Interviewer: The target is an FCP1 homology domain-containing protein from Hymenobacter, possibly just one domain of it: MIKLYLDIDGVLLTAKHTQAAVGVDAFVDFVTSQFDCYWLTTHCKGDSATALRYVAQFLEPTTVEKLRKAVQPTNWDTLKTEAIDMRSAFYWLDDRPLPVEVAQLRARGVQSRLLL

The starting binder is a nanobody, numbered sequentially along its chain: QVQLQESGGGLVMTGGSLRLSCAVSGRTDSLFLVAWFRQAPGKEREFVSGMYWAVGSTYSADSVKDRFTISRDKTKNTVYLQMNSLKPEDTAVYYCAATDRLIFFGGTKPEQYDYWGQGTQVTVSS

The two are predicted to dock like this:
Amino acid sequence: MIKLYLDIDGVLLTAKHTQAAVGVDAFVDFVTSQFDCYWLTTHCKGDSATALRYVAQFLEPTTVEKLRKAVQPTNWDTLKTEAIDMRSAFYWLDDRPLPVEVAQLRARGVQSRLLL
Amino acid sequence: QVQLQESGGGLVMTGGSLRLSCAVSGRTDSLFLVAWFRQAPGKEREFVSGMYWAVGSTYSADSVKDRFTISRDKTKNTVYLQMNSLKPEDTAVYYCAATDRLIFFGGTKPEQYDYWGQGTQVTVSS
Repeated sequence: MIKLYLDIDGVLLTAKHTQAAVGVDAFVDFVTSQFDCYWLTTHCKGDSATALRYVAQFLEPTTVEKLRKAVQPTNWDTLKTEAIDMRSAFYWLDDRPLPVEVAQLRARGVQSRLLL
Repeated sequence: QVQLQESGGGLVMTGGSLRLSCAVSGRTDSLFLVAWFRQAPGKEREFVSGMYWAVGSTYSADSVKDRFTISRDKTKNTVYLQMNSLKPEDTAVYYCAATDRLIFFGGTKPEQYDYWGQGTQVTVSS
């Protein structure tokens, strides 16, 4: 399966006036069934618990359970690109990647894998 | 390329029901989302209901989610919009739309969709 790296803010939750993004339950059902999913978010550095507690404030319990079962944690320090397996087939969903992260993807010829 | 053709529109009384159909043809295996939009006179097209094609998961605008249901018949490559408890404000041209691009913000914007039907008129009278 293709790897999918997921941010939370601006992806699963709206960035302004934080709430569930429109269609998020169907989106989660789709991506957790079709992709090998990974948390790539400031809410996950080595462990999924913080990310799950955060989304649980806004998302339906059944959707949170799909995320708990299917989305794996990542570990990174400064840049999200530290956690991406650049040699894999992957997509990265993030609305606000850092310019240096975009440049790293471009240098590897994989910028098209970043979905804004 | 994908072709979409809506049907099933018409005149219906407030409180009535109508089922719209969208025949989907062409390269349907590559579709990501199929959705219904509507456009009332003098207004912009607005999202009604959508479906992730591969898994059949659906979502709807809050204004219709208790009354409208999107579904599909895989054997006919047809998408339906079942509209119940119709109100005069549901009067609009209804469009079927599709995209084969991965959409990460729910797929509620018309510009996210590349393939469009011609539309079918729904008129709800009091």

Designer: All structures and binding changes here are computed predictions, unconfirmed by measurement.

Interviewer: What is the impact of mutating the binder's tyrosine 52 to phenylalanine and serine 57 to asparagine?

Designer: Predicted binding strength drops sharply. In the parent's CDR2 loop, Tyr52 lies against the target's Ala26, Phe27 and Phe30, while Ser57 hydrogen-bonds to its Asp29. The variant has no reliable placement, so I can't tell whether the missing tyrosine hydroxyl or the longer asparagine is responsible.

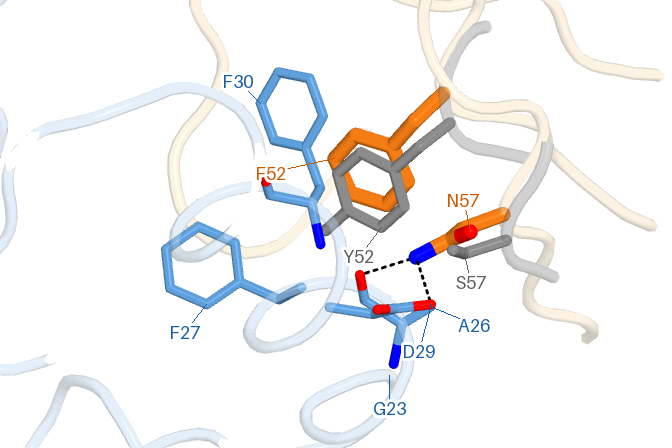
Tyrosine 52 to phenylalanine and serine 57 to asparagine, with old side chains gray, new ones orange, and target residues, including Phe27, Asp29 and Phe30, blue. Here and below, any dashes link polar atoms that lie close in one sampled model; the text counts only contacts that most of the models share.

Interviewer: Does phenylalanine 105 to asparagine sacrifice binding strength?

Designer: No, predicted strength improves, and this becomes the parent. In CDR3, a ring resting on the target's Gly10 gives way to an amide hydrogen-bonded to that glycine's backbone, probably a better match for exposed polar atoms. The binder's Leu102 also gains the target's Phe35 and Tyr91, while its Phe104 trades Asp94 and Asp95 for Phe27.

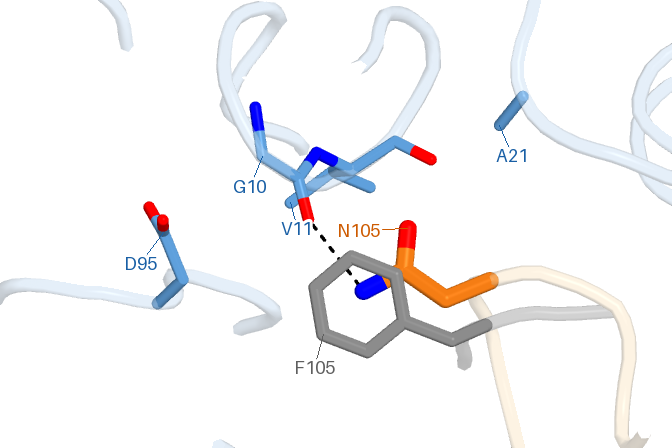
Phenylalanine 105 to asparagine, near target Gly10 and Val11.

Interviewer: Would phenylalanine 104 to glutamate bind weaker than the parent, or stronger?

Designer: Much weaker, the prediction says. Phe104 sits among the target's Val11, Phe27, Leu93, Leu115 and Leu116, and with glutamate no dependable complex emerges. Burying a charge among those greasy side chains is probably too costly.

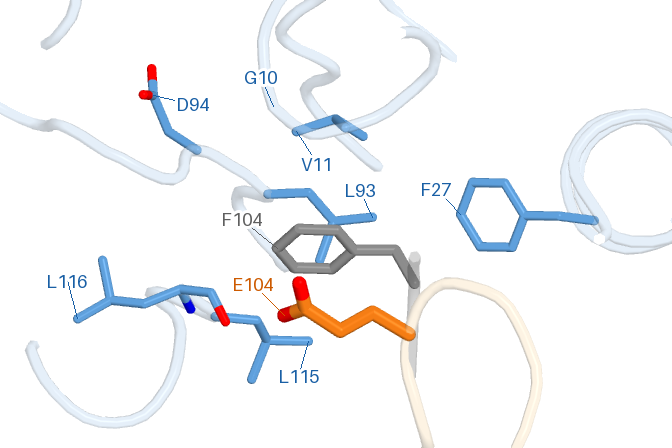
Phenylalanine 104 to glutamate, with target Val11, Phe27, Leu93 and Leu115.

Interviewer: Verdict on asparagine 105 to tyrosine?

Designer: Detrimental, as modelled. Tyrosine reaches the target's Val11 and Leu93 and hydrogen-bonds to its Leu116 backbone, but gives up the Gly10 bond. The binder's Leu102 also loses target Phe35. The new contacts apparently don't repay those losses.

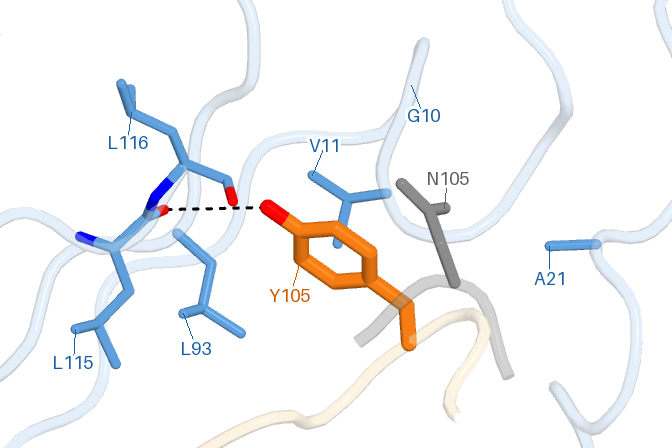
Asparagine 105 to tyrosine, with target Gly10, Val11, Leu93 and Leu116.

Interviewer: How does tyrosine 52 to arginine affect binding?

Designer: Computed strength falls steeply. Tyrosine's ring covers the target's Ala26, Phe27 and Phe30, whereas the arginine variant finds no convincing position. A flexible, charged chain seems a poor substitute on that nonpolar helix face.

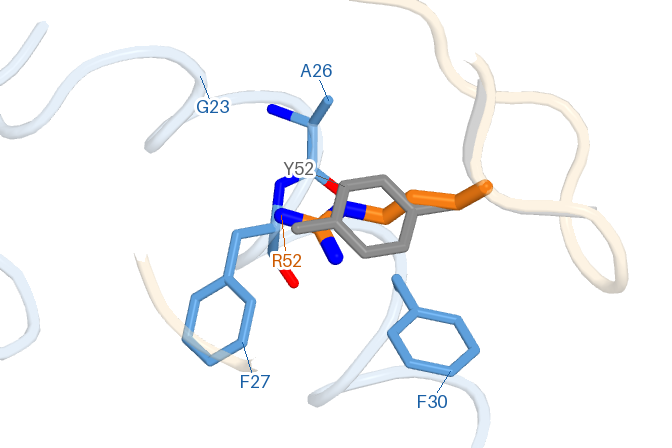
Tyrosine 52 to arginine, laid onto the parent's pose beside target Ala26, Phe27 and Phe30.

Interviewer: Do leucine 31 to asparagine and phenylalanine 104 to tyrosine cost any strength?

Designer: No, predicted strength improves greatly, and both carry forward. Tyr104 keeps the ring's hydrophobic contacts and adds hydrogen bonds to the backbone of the target's Leu115 and Leu116. In CDR1, Leu31 has no steady contact, and Asn31 only grazes target Phe30, Phe35 and Tyr91. The binder's Ala54 gains target Gln34 and its Leu102 gains Leu93, though its Phe32 leaves Phe30. The hydroxyl is a plausible explanation, but neither mutation appears alone.

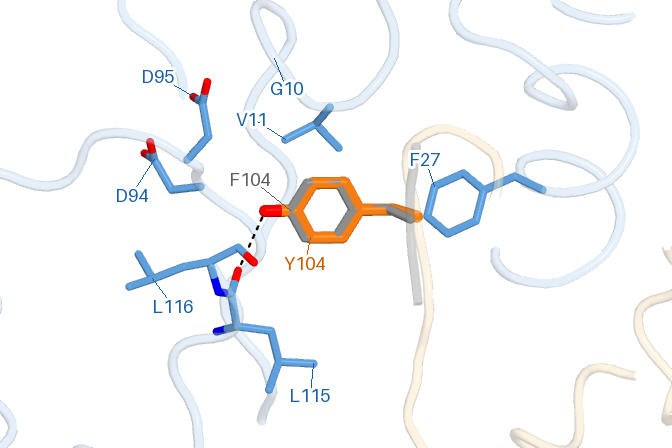
Phenylalanine 104 to tyrosine, with target Val11, Phe27, Leu115 and Leu116.

Interviewer: Is tyrosine 59 to lysine weaker or stronger than this parent?

Designer: Far weaker, by prediction. Tyr59, in CDR2, rests on the target's Val22 and Gly23, and with lysine the binder can't be placed with confidence. A broad ring can lie flat over a glycine, which a thin, charged chain probably can't imitate.

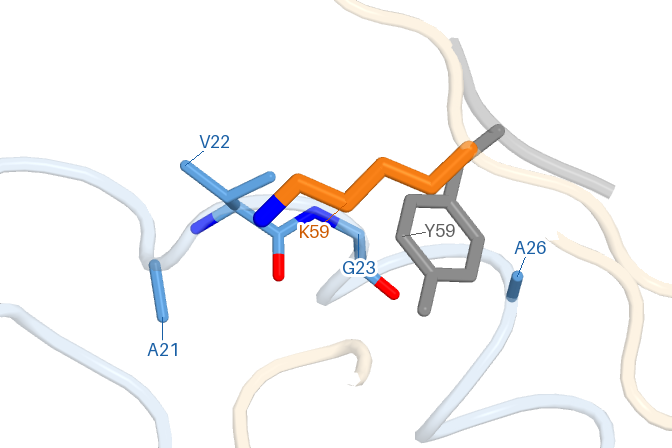
Tyrosine 59 to lysine, laid onto the parent's pose near target Val22 and Gly23.

Interviewer: Your verdict on asparagine 105 to glycine with glycine 106 to threonine?

Designer: Strongly detrimental in the model. Gly105 merely brushes the target's Phe27, and the bond to its Gly10 passes to the binder's Tyr104. Thr106 touches target Val22 but lacks Gly106's backbone-to-backbone hydrogen bond with it. The binder's Ala54 and Leu102 lose contacts too. Moving the glycine may reshape the loop, though either mutation could be responsible.

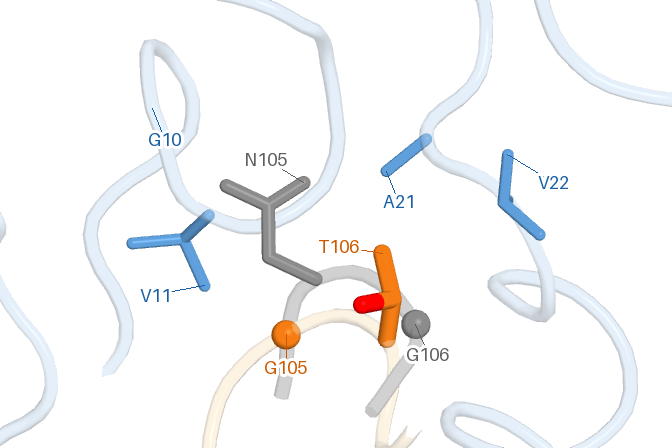
Asparagine 105 to glycine and glycine 106 to threonine, near target Gly10 and Val22.

Interviewer: What is the effect of tyrosine 52 to lysine with alanine 54 to leucine?

Designer: Predicted binding weakens greatly, with no trustworthy pose. Lysine removes the ring from the target's Ala26, Phe27 and Phe30, echoing the arginine design. Leucine may also crowd the spot where Ala54 meets target Phe30 and Gln34, but I can't separate the effects.

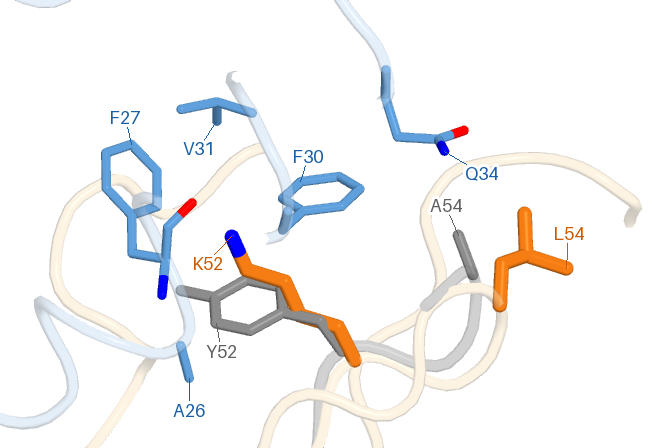
Tyrosine 52 to lysine and alanine 54 to leucine, laid onto the parent's pose by target Phe27, Phe30 and Gln34.

Interviewer: Do tyrosine 104 to leucine and threonine 108 to valine sacrifice strength?

Designer: Yes, a great deal is predicted to go. Leu104 keeps the target's Val11, Leu93 and Leu116, but loses Phe27, Leu115 and the hydrogen bonds. Binder position 108 only skims target Val22 either way, while Gly106's bond to that valine disappears. I suspect hydrophobicity alone is insufficient at 104, although Val108 may contribute.

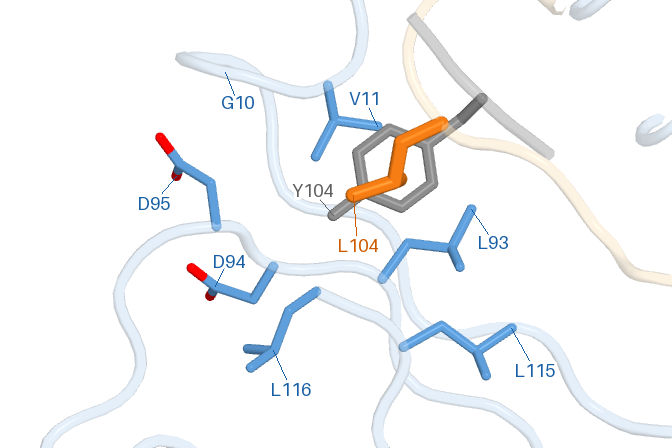
Tyrosine 104 to leucine, with target Val11, Leu93, Leu115 and Leu116.

Interviewer: Would tyrosine 52 to phenylalanine with asparagine 105 to phenylalanine bind weaker or stronger?

Designer: Weaker, according to the prediction. Phe52 keeps the same target partners as tyrosine. Phe105 spreads over the target's Gly10, Val11, Thr14 and Ala21 but cannot make the side-chain hydrogen bond. That fits the earlier preference for asparagine, without clearing Phe52.

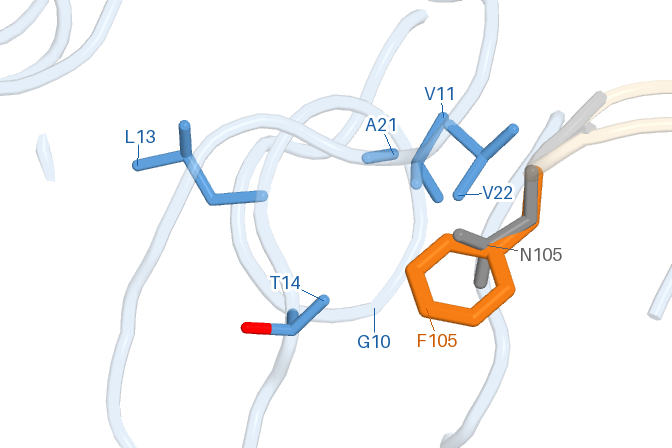
Asparagine 105 to phenylalanine, with target Gly10, Val11, Thr14 and Ala21.

Interviewer: Verdict on serine 30 to tryptophan plus tyrosine 59 to leucine?

Designer: Heavily detrimental, as computed. The binder's Ser30, in CDR1, grazes the target's Phe30 and Gln34, while tryptophan finds no lasting contact. Leu59 loses target Val22 and scarcely reaches Gly23. The binder's Leu102 and Tyr104 also lose target Tyr91 and Leu115, respectively. Removing the ring at 59 may again matter, but tryptophan could share the blame.

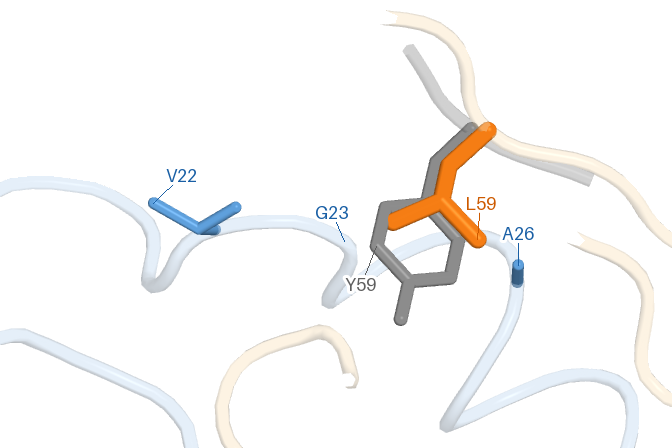
Tyrosine 59 to leucine, beside target Val22 and Gly23.

Interviewer: What do serine 30 to arginine and threonine 58 to serine do to binding?

Designer: Predicted strength increases, making this the parent. Arg30 settles against the target's Gln34, which serine only brushes. Binder position 58, in CDR2, stays marginally in touch with target Ala26. Arginine's reach toward a polar neighbor may help, but the pair shares the credit.

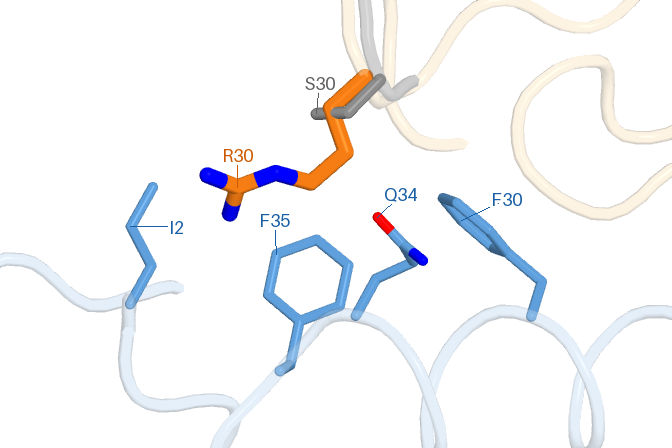
Serine 30 to arginine, near target Phe30, Gln34 and Phe35.

Interviewer: On this parent, does tyrosine 59 to lysine sacrifice strength?

Designer: Yes, the predicted loss is again large. The ring over the target's Val22 and Gly23 is gone, and no credible pose remains. The mutations at 30 and 58 apparently don't make it dispensable.

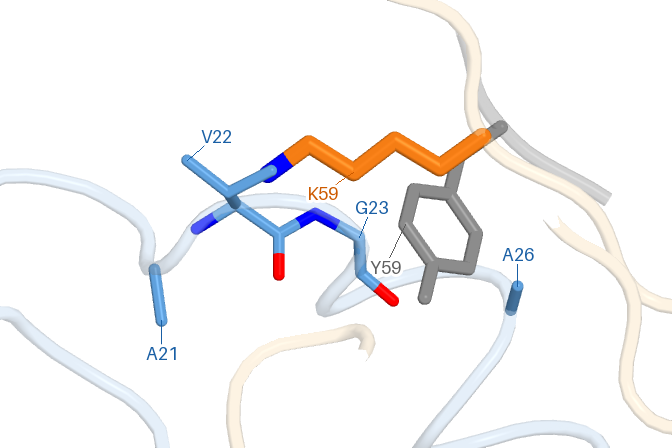
Tyrosine 59 to lysine, laid onto the current parent's pose near target Val22 and Gly23.

Interviewer: Is tyrosine 104 to threonine weaker or stronger?

Designer: Weaker, in the model. Of tyrosine's target partners, threonine keeps only Leu93, and the bond to the Leu115 backbone vanishes. It is probably too short to fill the site. The contacts don't explain why this drop is milder than the leucine design's.

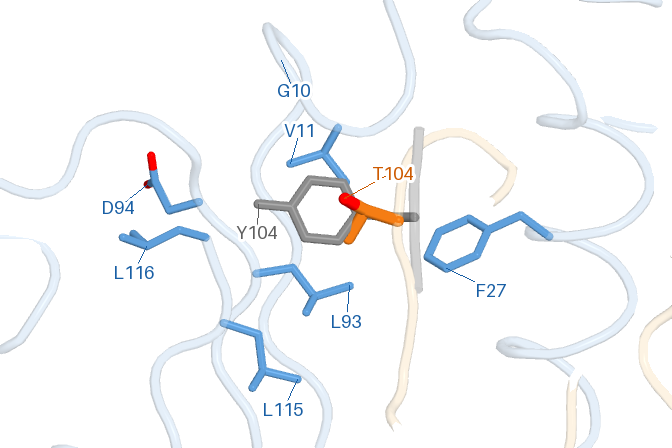
Tyrosine 104 to threonine, with target Val11, Phe27, Leu93 and Leu115.

Interviewer: And the verdict on asparagine 105 to alanine?

Designer: Predicted to be detrimental. Alanine touches the target's Val24 and Phe27 instead of bonding to its Gly10. The binder's Arg30 and Ala54 lose target Gln34, and its Tyr59 loses Val22. Since small and large replacements both fall short, the hydrogen bond probably matters more than size.

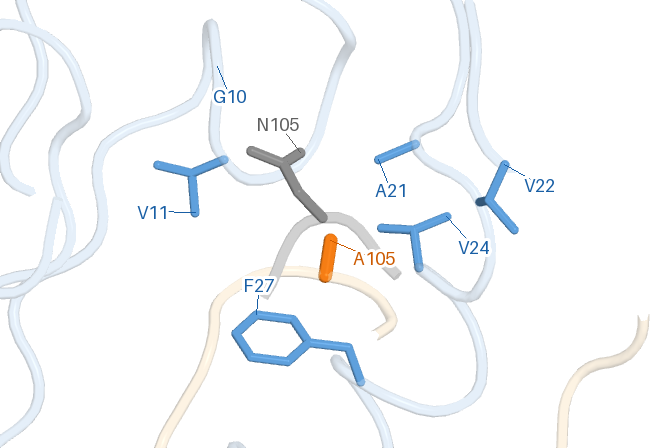
Asparagine 105 to alanine, with target Gly10, Val24 and Phe27.

Interviewer: What is the impact of tyrosine 52 to proline with tyrosine 104 to lysine?

Designer: Computed strength decreases sharply, and the binder has no reliable placement. Both rings flanking the target's Phe27 go at once. Proline may distort CDR2, and lysine brings charge to a hydrophobic site, so either could suffice.

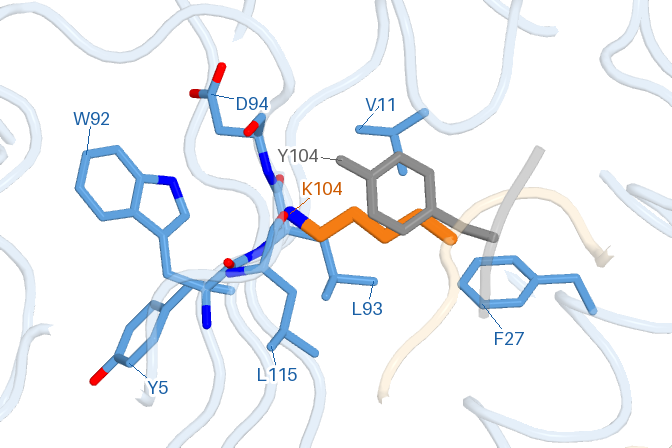
Tyrosine 104 to lysine, laid onto the parent's pose among target Val11, Phe27, Leu93 and Leu115.

Interviewer: Do tyrosine 52 to phenylalanine and glycine 106 to tyrosine give up strength?

Designer: Yes, a lot, by prediction. Phe52 again keeps its partners. Tyr106 lies along the target's Ala21 through Val24, touches Phe27 and bonds to the Val11 backbone. However, the backbone bond to target Val22 goes, as does the binder's Tyr104 bond to Leu115. Added bulk may displace the loop, though Phe52's share is unknown.

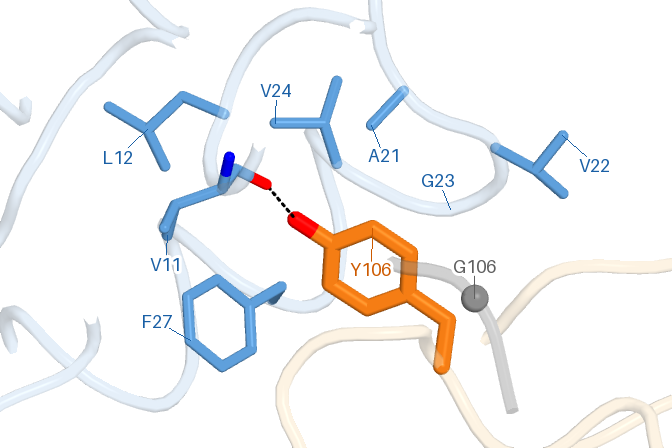
Glycine 106 to tyrosine, with target Val11, Ala21, Val22 and Phe27.

Interviewer: Which design comes out best overall?

Designer: The one combining serine 30 to arginine, leucine 31 to asparagine, threonine 58 to serine, phenylalanine 104 to tyrosine and phenylalanine 105 to asparagine. It has a confidently modelled interface and is predicted to bind far better than the start.

Its sequence is: QVQLQESGGGLVMTGGSLRLSCAVSGRTDRNFLVAWFRQAPGKEREFVSGMYWAVGSSYSADSVKDRFTISRDKTKNTVYLQMNSLKPEDTAVYYCAATDRLIYNGGTKPEQYDYWGQGTQVTVSS

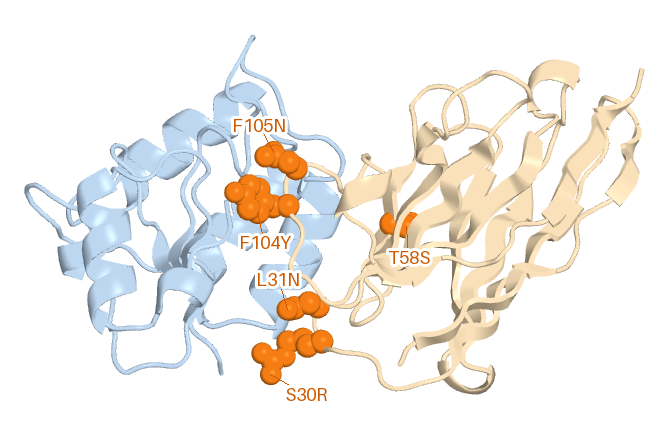
The final complex, with the target pale blue, the binder pale orange and side chains differing from the start as orange spheres.

Interviewer: What does this target want from a binder?

Designer: The predictions favor aromatic rings on its nonpolar patches and hydrogen bonds to its exposed backbone. In CDR3, that means Tyr104 among the target's Val11, Phe27, Leu93, Leu115 and Leu116, with hydrophobic Leu102 alongside, Asn105 bonding to target Gly10, and Gly106 pairing with target Val22.

In CDR2, they favor Tyr52 on the target's Phe27 and Phe30, and Tyr59 over its Val22 and Gly23. Small Ala54 and Ser57, Val55 beside target Phe30, and CDR1's Arg30 complete the interface, though none is varied alone.

They disfavor charge or loss of the ring at binder positions 52, 59 and 104, and designs that trade the hydrogen bonds at 105 and 106 for extra packing.